Designing a minibinder against a STAS-like domain protein

Our target is a STAS-like domain-containing protein from Xanthomonadaceae, and the sequence we use may be just one domain of it. The site is mostly helical, with a short stretch of strand and some loops, and it mixes hydrophobic side chains with charged ones.

Here is the target: MNKTYSIEETDLASRASAAALRNEVEDVLRSGHVVLDFKSVLSVSESYADEFFGVLIEHYSIAWVFGRLQVIGTSPEVVRTIRKAIRYRLELAERRRSRDVVLCEVKDAVRQHVAAFA

And here is our starting design, a 66-residue minibinder: NSDTEFFADIMLILLEELKELGVSREDALELKEMFEEAKKIFGDDSPPFQEVLRIIDEIIEENKNN

Co-folded model of the target and the binder:
Amino acid sequence: MNKTYSIEETDLASRASAAALRNEVEDVLRSGHVVLDFKSVLSVSESYADEFFGVLIEHYSIAWVFGRLQVIGTSPEVVRTIRKAIRYRLELAERRRSRDVVLCEVKDAVRQHVAAFA
Amino acid sequence: NSDTEFFADIMLILLEELKELGVSREDALELKEMFEEAKKIFGDDSPPFQEVLRIIDEIIEENKNN
């Protein structure tokens, strides 16, 4: 079952707000799928992106998160900030990752995303 | 327009990492098949999705003599 969150705020800046939304979305992700609609969002701070996306991928995995979470309506500027936050978290963990782990992550993410949102 | 453009942007992060770690021609061909099927299913012709396929093709070309 999909639940859609249409983010109404135009500027996403605080870790407290990010953590609150993350907790709500995470509860749905454990048993379902989420669409986050960023259509109205003009800016996302690095702190917000890290607290929402960075913490989720650290707790679970990229495949788990993006196999269950679809993000739509993002501007290029917002995407760049989110990618930076994700890249930072992956670099912190990279010391322990092997080719096989990354390869499985890509395959799992694609399979789950197609199954969830196709 | 594509609802999978963001997903493709995220996958590029992992694919760039995978290219540097090295992946066999066999694994790269499997990835290509998976992403081409996803592209067909979602109808995604966005620049991030095109870049996904381009990077995979580079990996395949680098292992062409295997």

Every structure and outcome I describe is a computer model's view of the interface, and none comes from a laboratory measurement. Mutations are always in the binder. Each step is compared with the working design, meaning the best one so far, which changes only when a step improves on it.

We begin with L31->E, in the binder's second helix, where the leucine rests against the target's L103, V106 and K107. Basically, this mutation pushes predicted binding downward. The glutamate keeps only L103, and the binder's nearby E30 and M34 lose some packing too. A charge is probably a poor fit for this hydrophobic patch, and we keep the leucine.

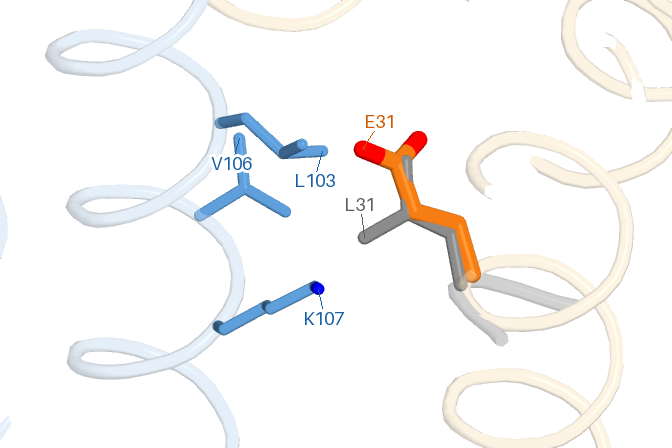
L31->E beside target L103, V106 and K107, with the old side chain in gray, the new one in orange and target residues in blue. In every panel, a dashed line is a polar contact in that particular model; some don't hold up in repeat predictions, and the text doesn't count them.

Next come M11->A, E16->V and F42->Y. In the first helix, M11 touches target A109 and E16 grazes R87; in the second, F42 lies against H113, V114, F117 and A118. Predicted binding, given these mutations, drops sharply. The model cannot place the binder with confidence, so we have no contacts to read and cannot assign blame.

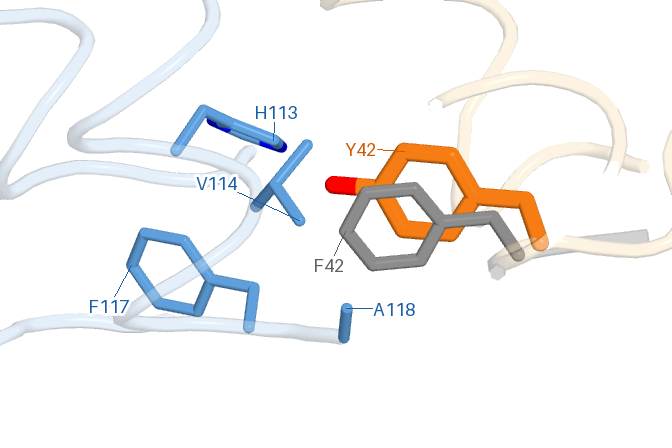
F42->Y with target H113, V114, F117 and A118.

Now take S24->L, in the loop between those helices, where the serine makes no lasting contact with the target. My guess, going by the model, is that it leaves binding about unchanged. The leucine only brushes target R99, presumably burying too little surface to matter, so the serine stays.

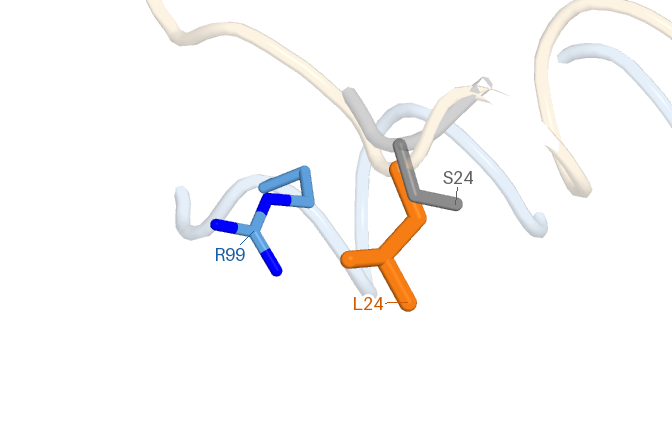
S24->L with target R99.

E51->K reverses a charge in the binder's third helix, where the glutamate has no regular partner on the target. Introducing it raises the predicted affinity, and K51 joins the working design. The lysine has no regular partner either, so the contacts don't explain the gain. An effect on the binder's own fold or overall charge is possible.

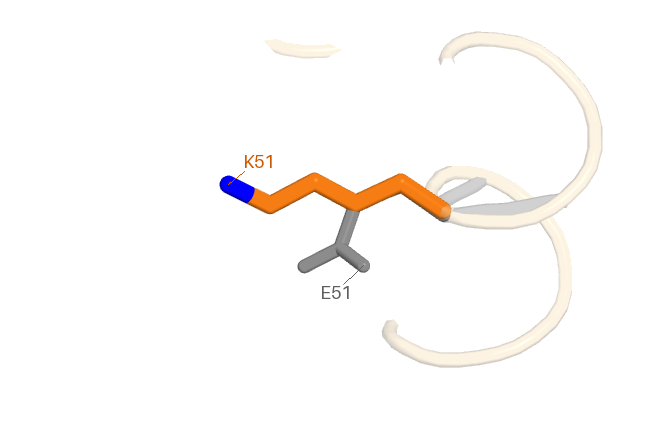
E51->K, with no target residue near enough to be drawn.

The next step pairs F7->Q with F42->S. In the first helix, F7 nestles among target F66, A109, V110 and H113, while F42 covers the stretch from H113 to A118. Basically, the pair pushes modelled binding far downward. Q7 retains only H113, and S42 only F117. Trading two aromatic rings for smaller polar groups likely leaves hydrophobic surface uncovered, though we cannot divide the cost between them.

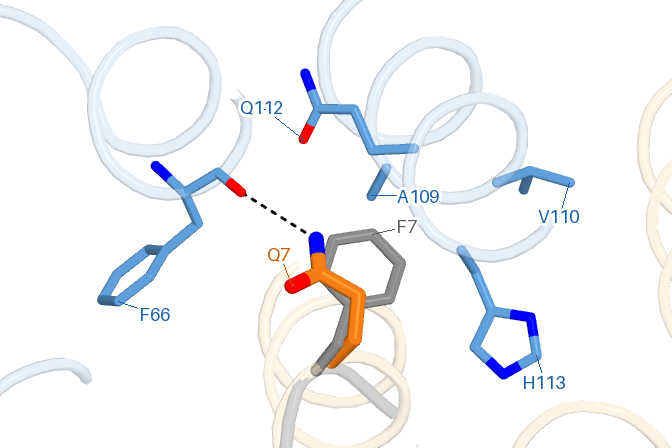
F7->Q with target F66, A109, V110, Q112 and H113.

F7->L acts on the same pocket, together with E17->D, where the glutamate forms a salt bridge with target R97 and touches V102. Computed binding, given this pair, drops. L7 reaches only H113, while D17 keeps the salt bridge but loses V102. Leucine gives up the same contacts as glutamine did, which suggests that this pocket needs the ring's size and shape as well as its hydrophobicity.

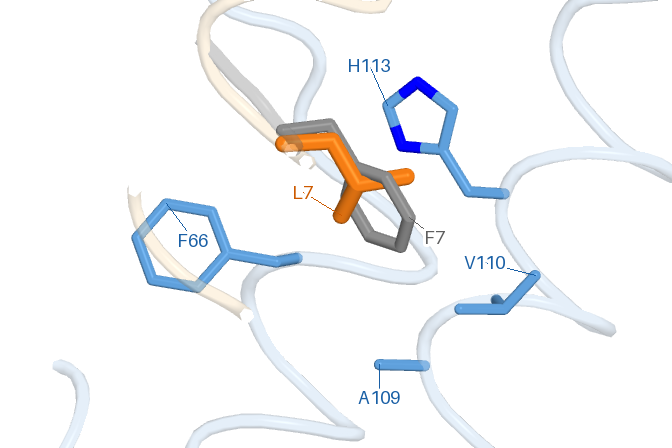
F7->L with target F66, A109, V110 and H113.

Now we try T4->D, L12->I and L21->E, all in the first helix. T4 grazes target Q70 and H113, L12 grazes R83, and L21 leans on R99 and V102. My expectation from the model is that the set weakens binding. D4 gains a hydrogen bond to H113 and I12 changes little, but E21 loses V102 and hardly reaches R99. That lost packing may outweigh the new bond.

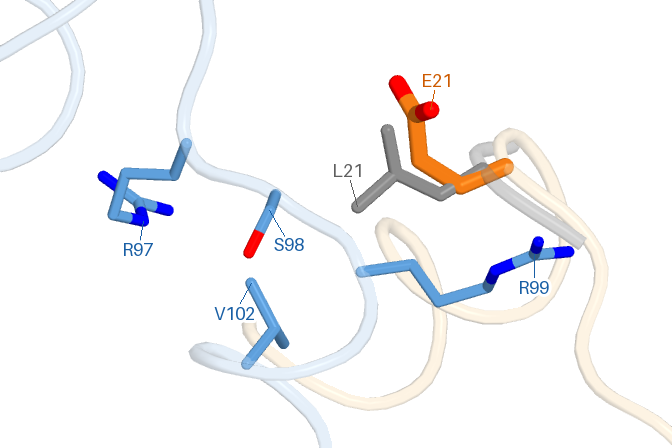
L21->E with target R97, S98, R99 and V102.

I13->L changes a first-helix residue that sits against target R83, I86 and R87. Introducing it greatly lowers the predicted affinity. The leucine touches those same residues, although binder F6 loses target T74 and binder L14 loses E105. The different branching may shift how the helix seats, but the contacts hardly explain so large a fall.

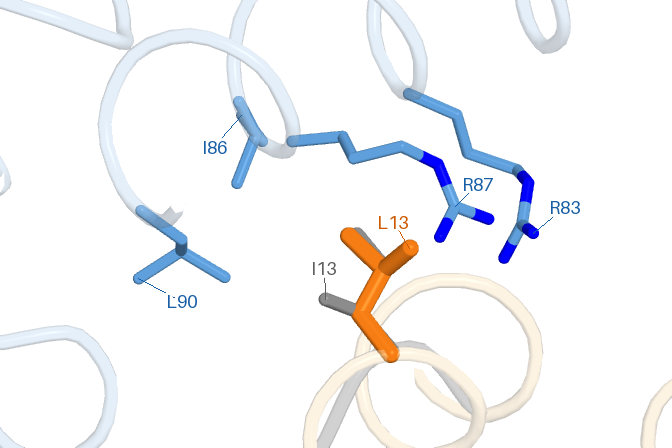
I13->L with target R83, I86, R87 and L90.

Next, I13->R comes with D27->E and F35->Y. I13 has the partners we just saw; in the second helix, D27 touches target L103, and F35 covers V106 and V110. Basically, these mutations push computed binding steeply downward, and no reliable complex emerges. An arginine facing the target's arginines could be repelled, and a hydroxyl may be unwelcome between valines, but neither idea is tested alone.

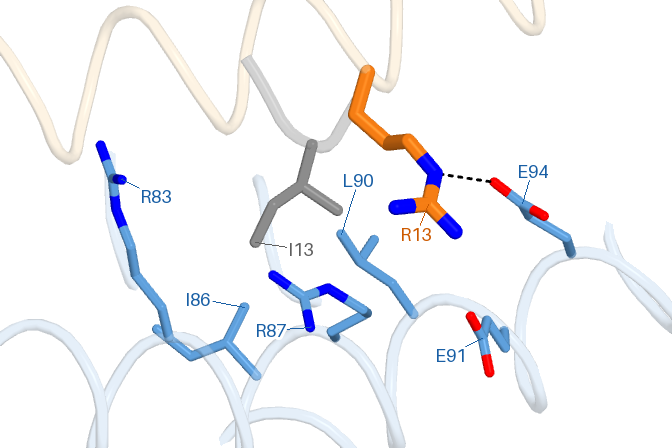
I13->R with target R83, I86, R87, L90, E91 and E94.

Then we have F6->W and F35->R. In the first helix, F6 fills a pocket lined by target F66, V71, T74 and I82, and F35 lies on its pair of valines. Predicted binding, given both mutations, drops a long way, with no trustworthy placement of the binder. Tryptophan may overfill the pocket, or arginine may bury a charge against the valines, or both.

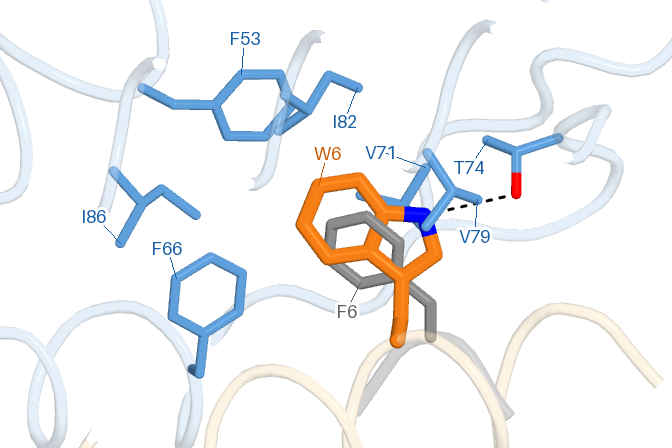
F6->W with target F53, F66, V71, T74, V79, I82 and I86.

F6->M, I13->Y and D27->W revisit the F66 pocket, the patch around I86 and the contact with L103 on the target. My reading of the prediction is that they weaken binding greatly. The model finds no convincing arrangement. Losing the ring at 6 and adding bulk at 13 and 27 could each spoil the fit, so our working design still differs from the start only by K51.

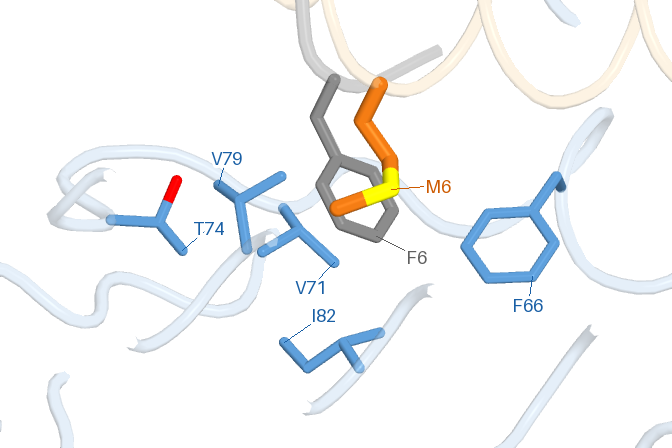
F6->M with target F66, V71, T74, V79 and I82.

Consider L12->I, E16->D and F35->M. L12 and E16 only skim target R83, whereas F35 contacts both V106 and V110. Introducing this set lowers the modelled affinity markedly. I12 drifts out of contact, D16 gains a salt bridge to R87, and M35 loses V106. I suspect the flexible methionine covers the valines less well than a flat ring, though its companions could contribute.

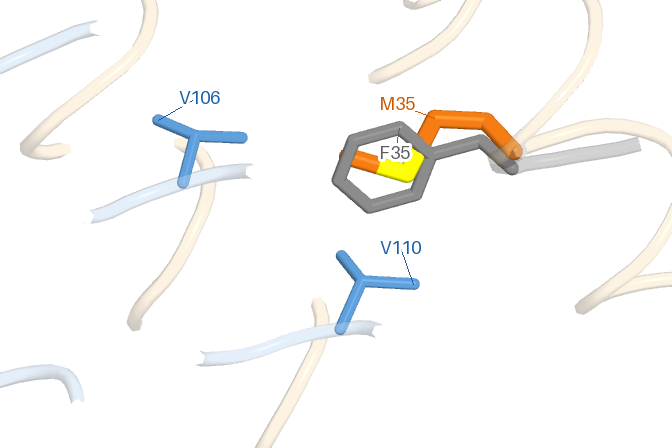
F35->M with target V106 and V110.

I13->N puts an amide where the isoleucine meets target R83, I86 and R87. Basically, it pushes predicted binding far downward. The asparagine hydrogen-bonds to R83, including its backbone, but gives up the isoleucine's packing. Those bonds apparently cannot replace a close hydrophobic fit, and I13 stays.

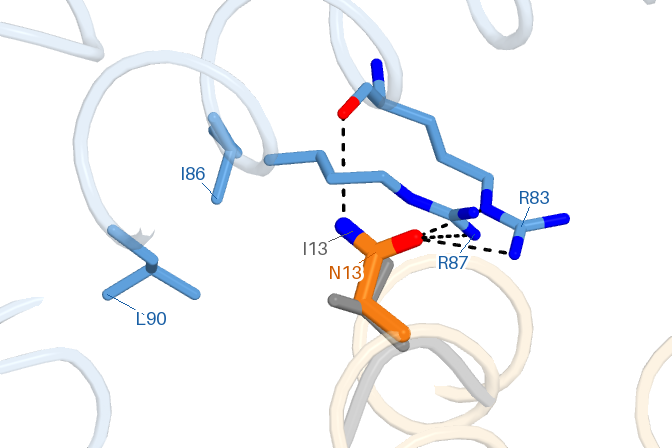
I13->N with target R83, I86, R87 and L90.

Now we combine L14->F and E30->D. In the first helix, L14 contacts target I62, V102, E105 and V106; in the second, E30 forms a salt bridge with K107. Computed binding, given the pair, stays about level. F14 keeps I62 and V106 and exchanges the others for L90, while D30 preserves the salt bridge. It looks like an even trade, and we carry neither forward.

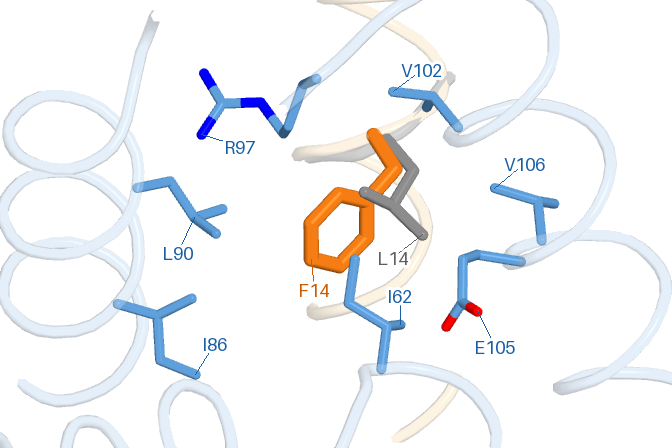
L14->F with target I62, I86, L90, R97, V102, E105 and V106.

Next are M11->K, L18->V and E30->H. M11 touches target A109, L18 in the same helix rests on V102 and L103, and E30 pairs with K107. My guess from the computation is that they weaken binding severely. The binder's position becomes uncertain. A charge at a hydrophobic contact, a shortened side chain and the removal of an acid are all plausible causes, and we keep none of them.

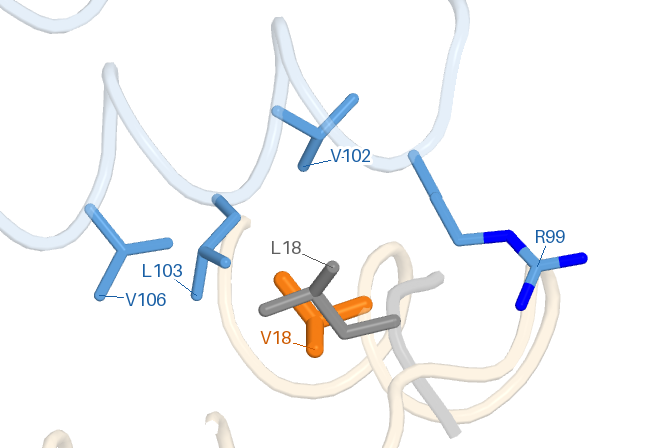
L18->V with target R99, V102, L103 and V106.

E30->D now comes with F42->W, altering the salt bridge to target K107 and the ring against H113, V114, F117 and A118. Introducing them raises the predicted affinity, and both enter the working design. D30 only brushes K107, W42 lies on H113 and V114, and binder M11 gains V106. The broader ring may seat well there, but the contacts show no obvious gain, and neither mutation is tested alone.

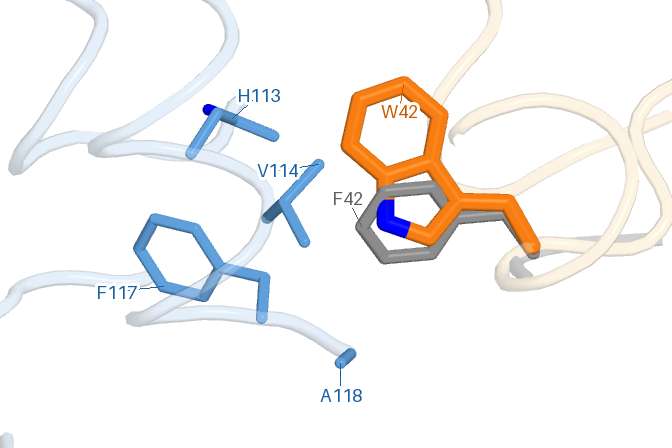
F42->W with target H113, V114, F117 and A118.

Now come N1->M, E20->R and L21->K. N1, at the binder's tip, and E20, late in the first helix, have no stable target contacts, while L21 touches R99. Basically, the set pushes modelled binding upward, and we adopt all three. M1 remains free, but R20 forms a salt bridge with target E94. K21 hydrogen-bonds to the backbone of E94 and R97 while lying along R99 and V102. These new polar links probably help, though the credit belongs to the set.

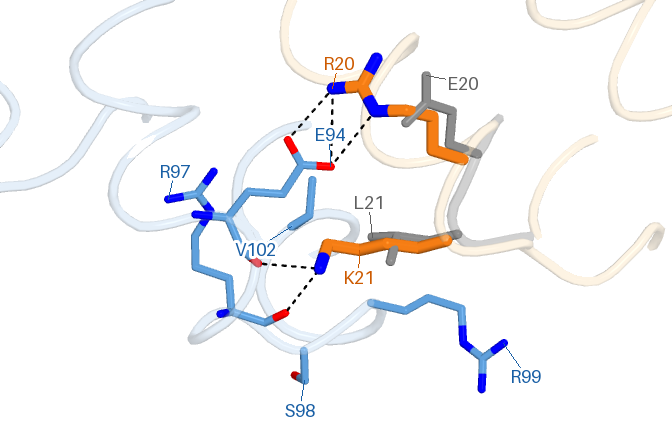
L21->K and E20->R with target E94, R97, S98, R99 and V102.

On this working design we try I13->L with W42->F. I13 still meets target R83, I86 and R87, and W42 meets H113, V114 and A118. Predicted binding, given the pair, stays roughly level, so we keep I13 and W42. L13 adds L90, and F42 regains F117. The leucine that was so costly earlier is tolerated here, which suggests that its effect depends on the rest of the binder.

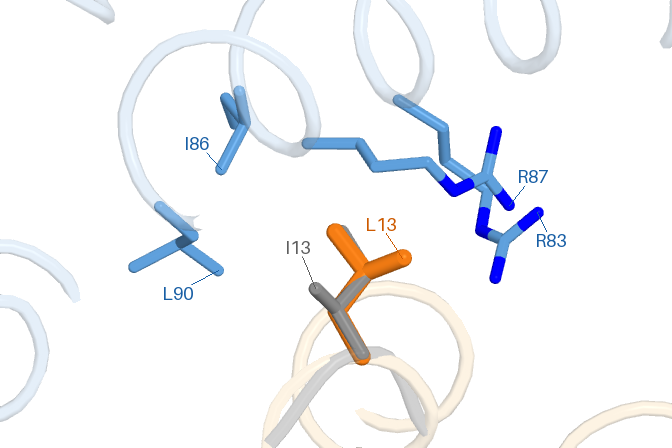
I13->L with target R83, I86, R87 and L90.

That leaves the best design overall, carrying N1->M, E20->R, L21->K, E30->D, F42->W and E51->K. It is predicted to bind far better than the start, and the model is confident in its interface.

Here is its sequence: MSDTEFFADIMLILLEELKRKGVSREDALDLKEMFEEAKKIWGDDSPPFQKVLRIIDEIIEENKNN

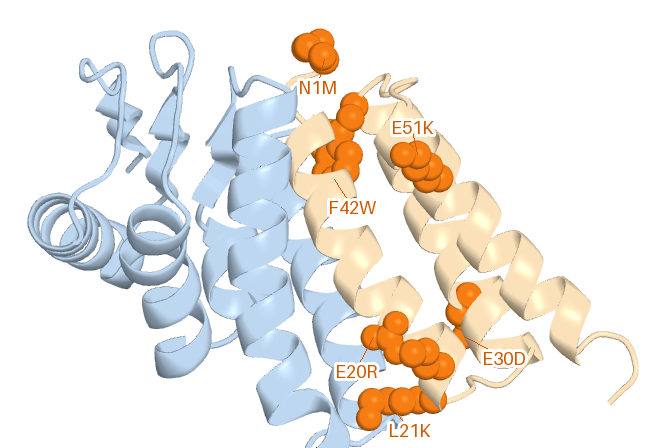
The whole final complex, with the target in pale blue, the binder in pale orange and side chains that differ from the start as orange spheres.

So what does this target want? The predictions favor a hydrophobic face spread across two binder helices. Phenylalanines at 6 and 7 flank target F66, L31 rests on L103, and F35 covers V106 and V110. Position 13 favors a branched hydrophobic residue against I86, with isoleucine the safer choice. Position 14 appears to accept leucine or phenylalanine, and position 42 phenylalanine or tryptophan. M11 and L18 also belong to this face, although much of our evidence comes from combined mutations.

At the rim, the predictions favor long, positive side chains at 20 and 21, reaching target E94 and the nearby backbone. They also favor lysine at 51, for reasons the contacts don't reveal. They disfavor charged or small polar residues in the hydrophobic face, giving up the rings at 6, 7 and 35, and sacrificing close packing for a new hydrogen bond or salt bridge.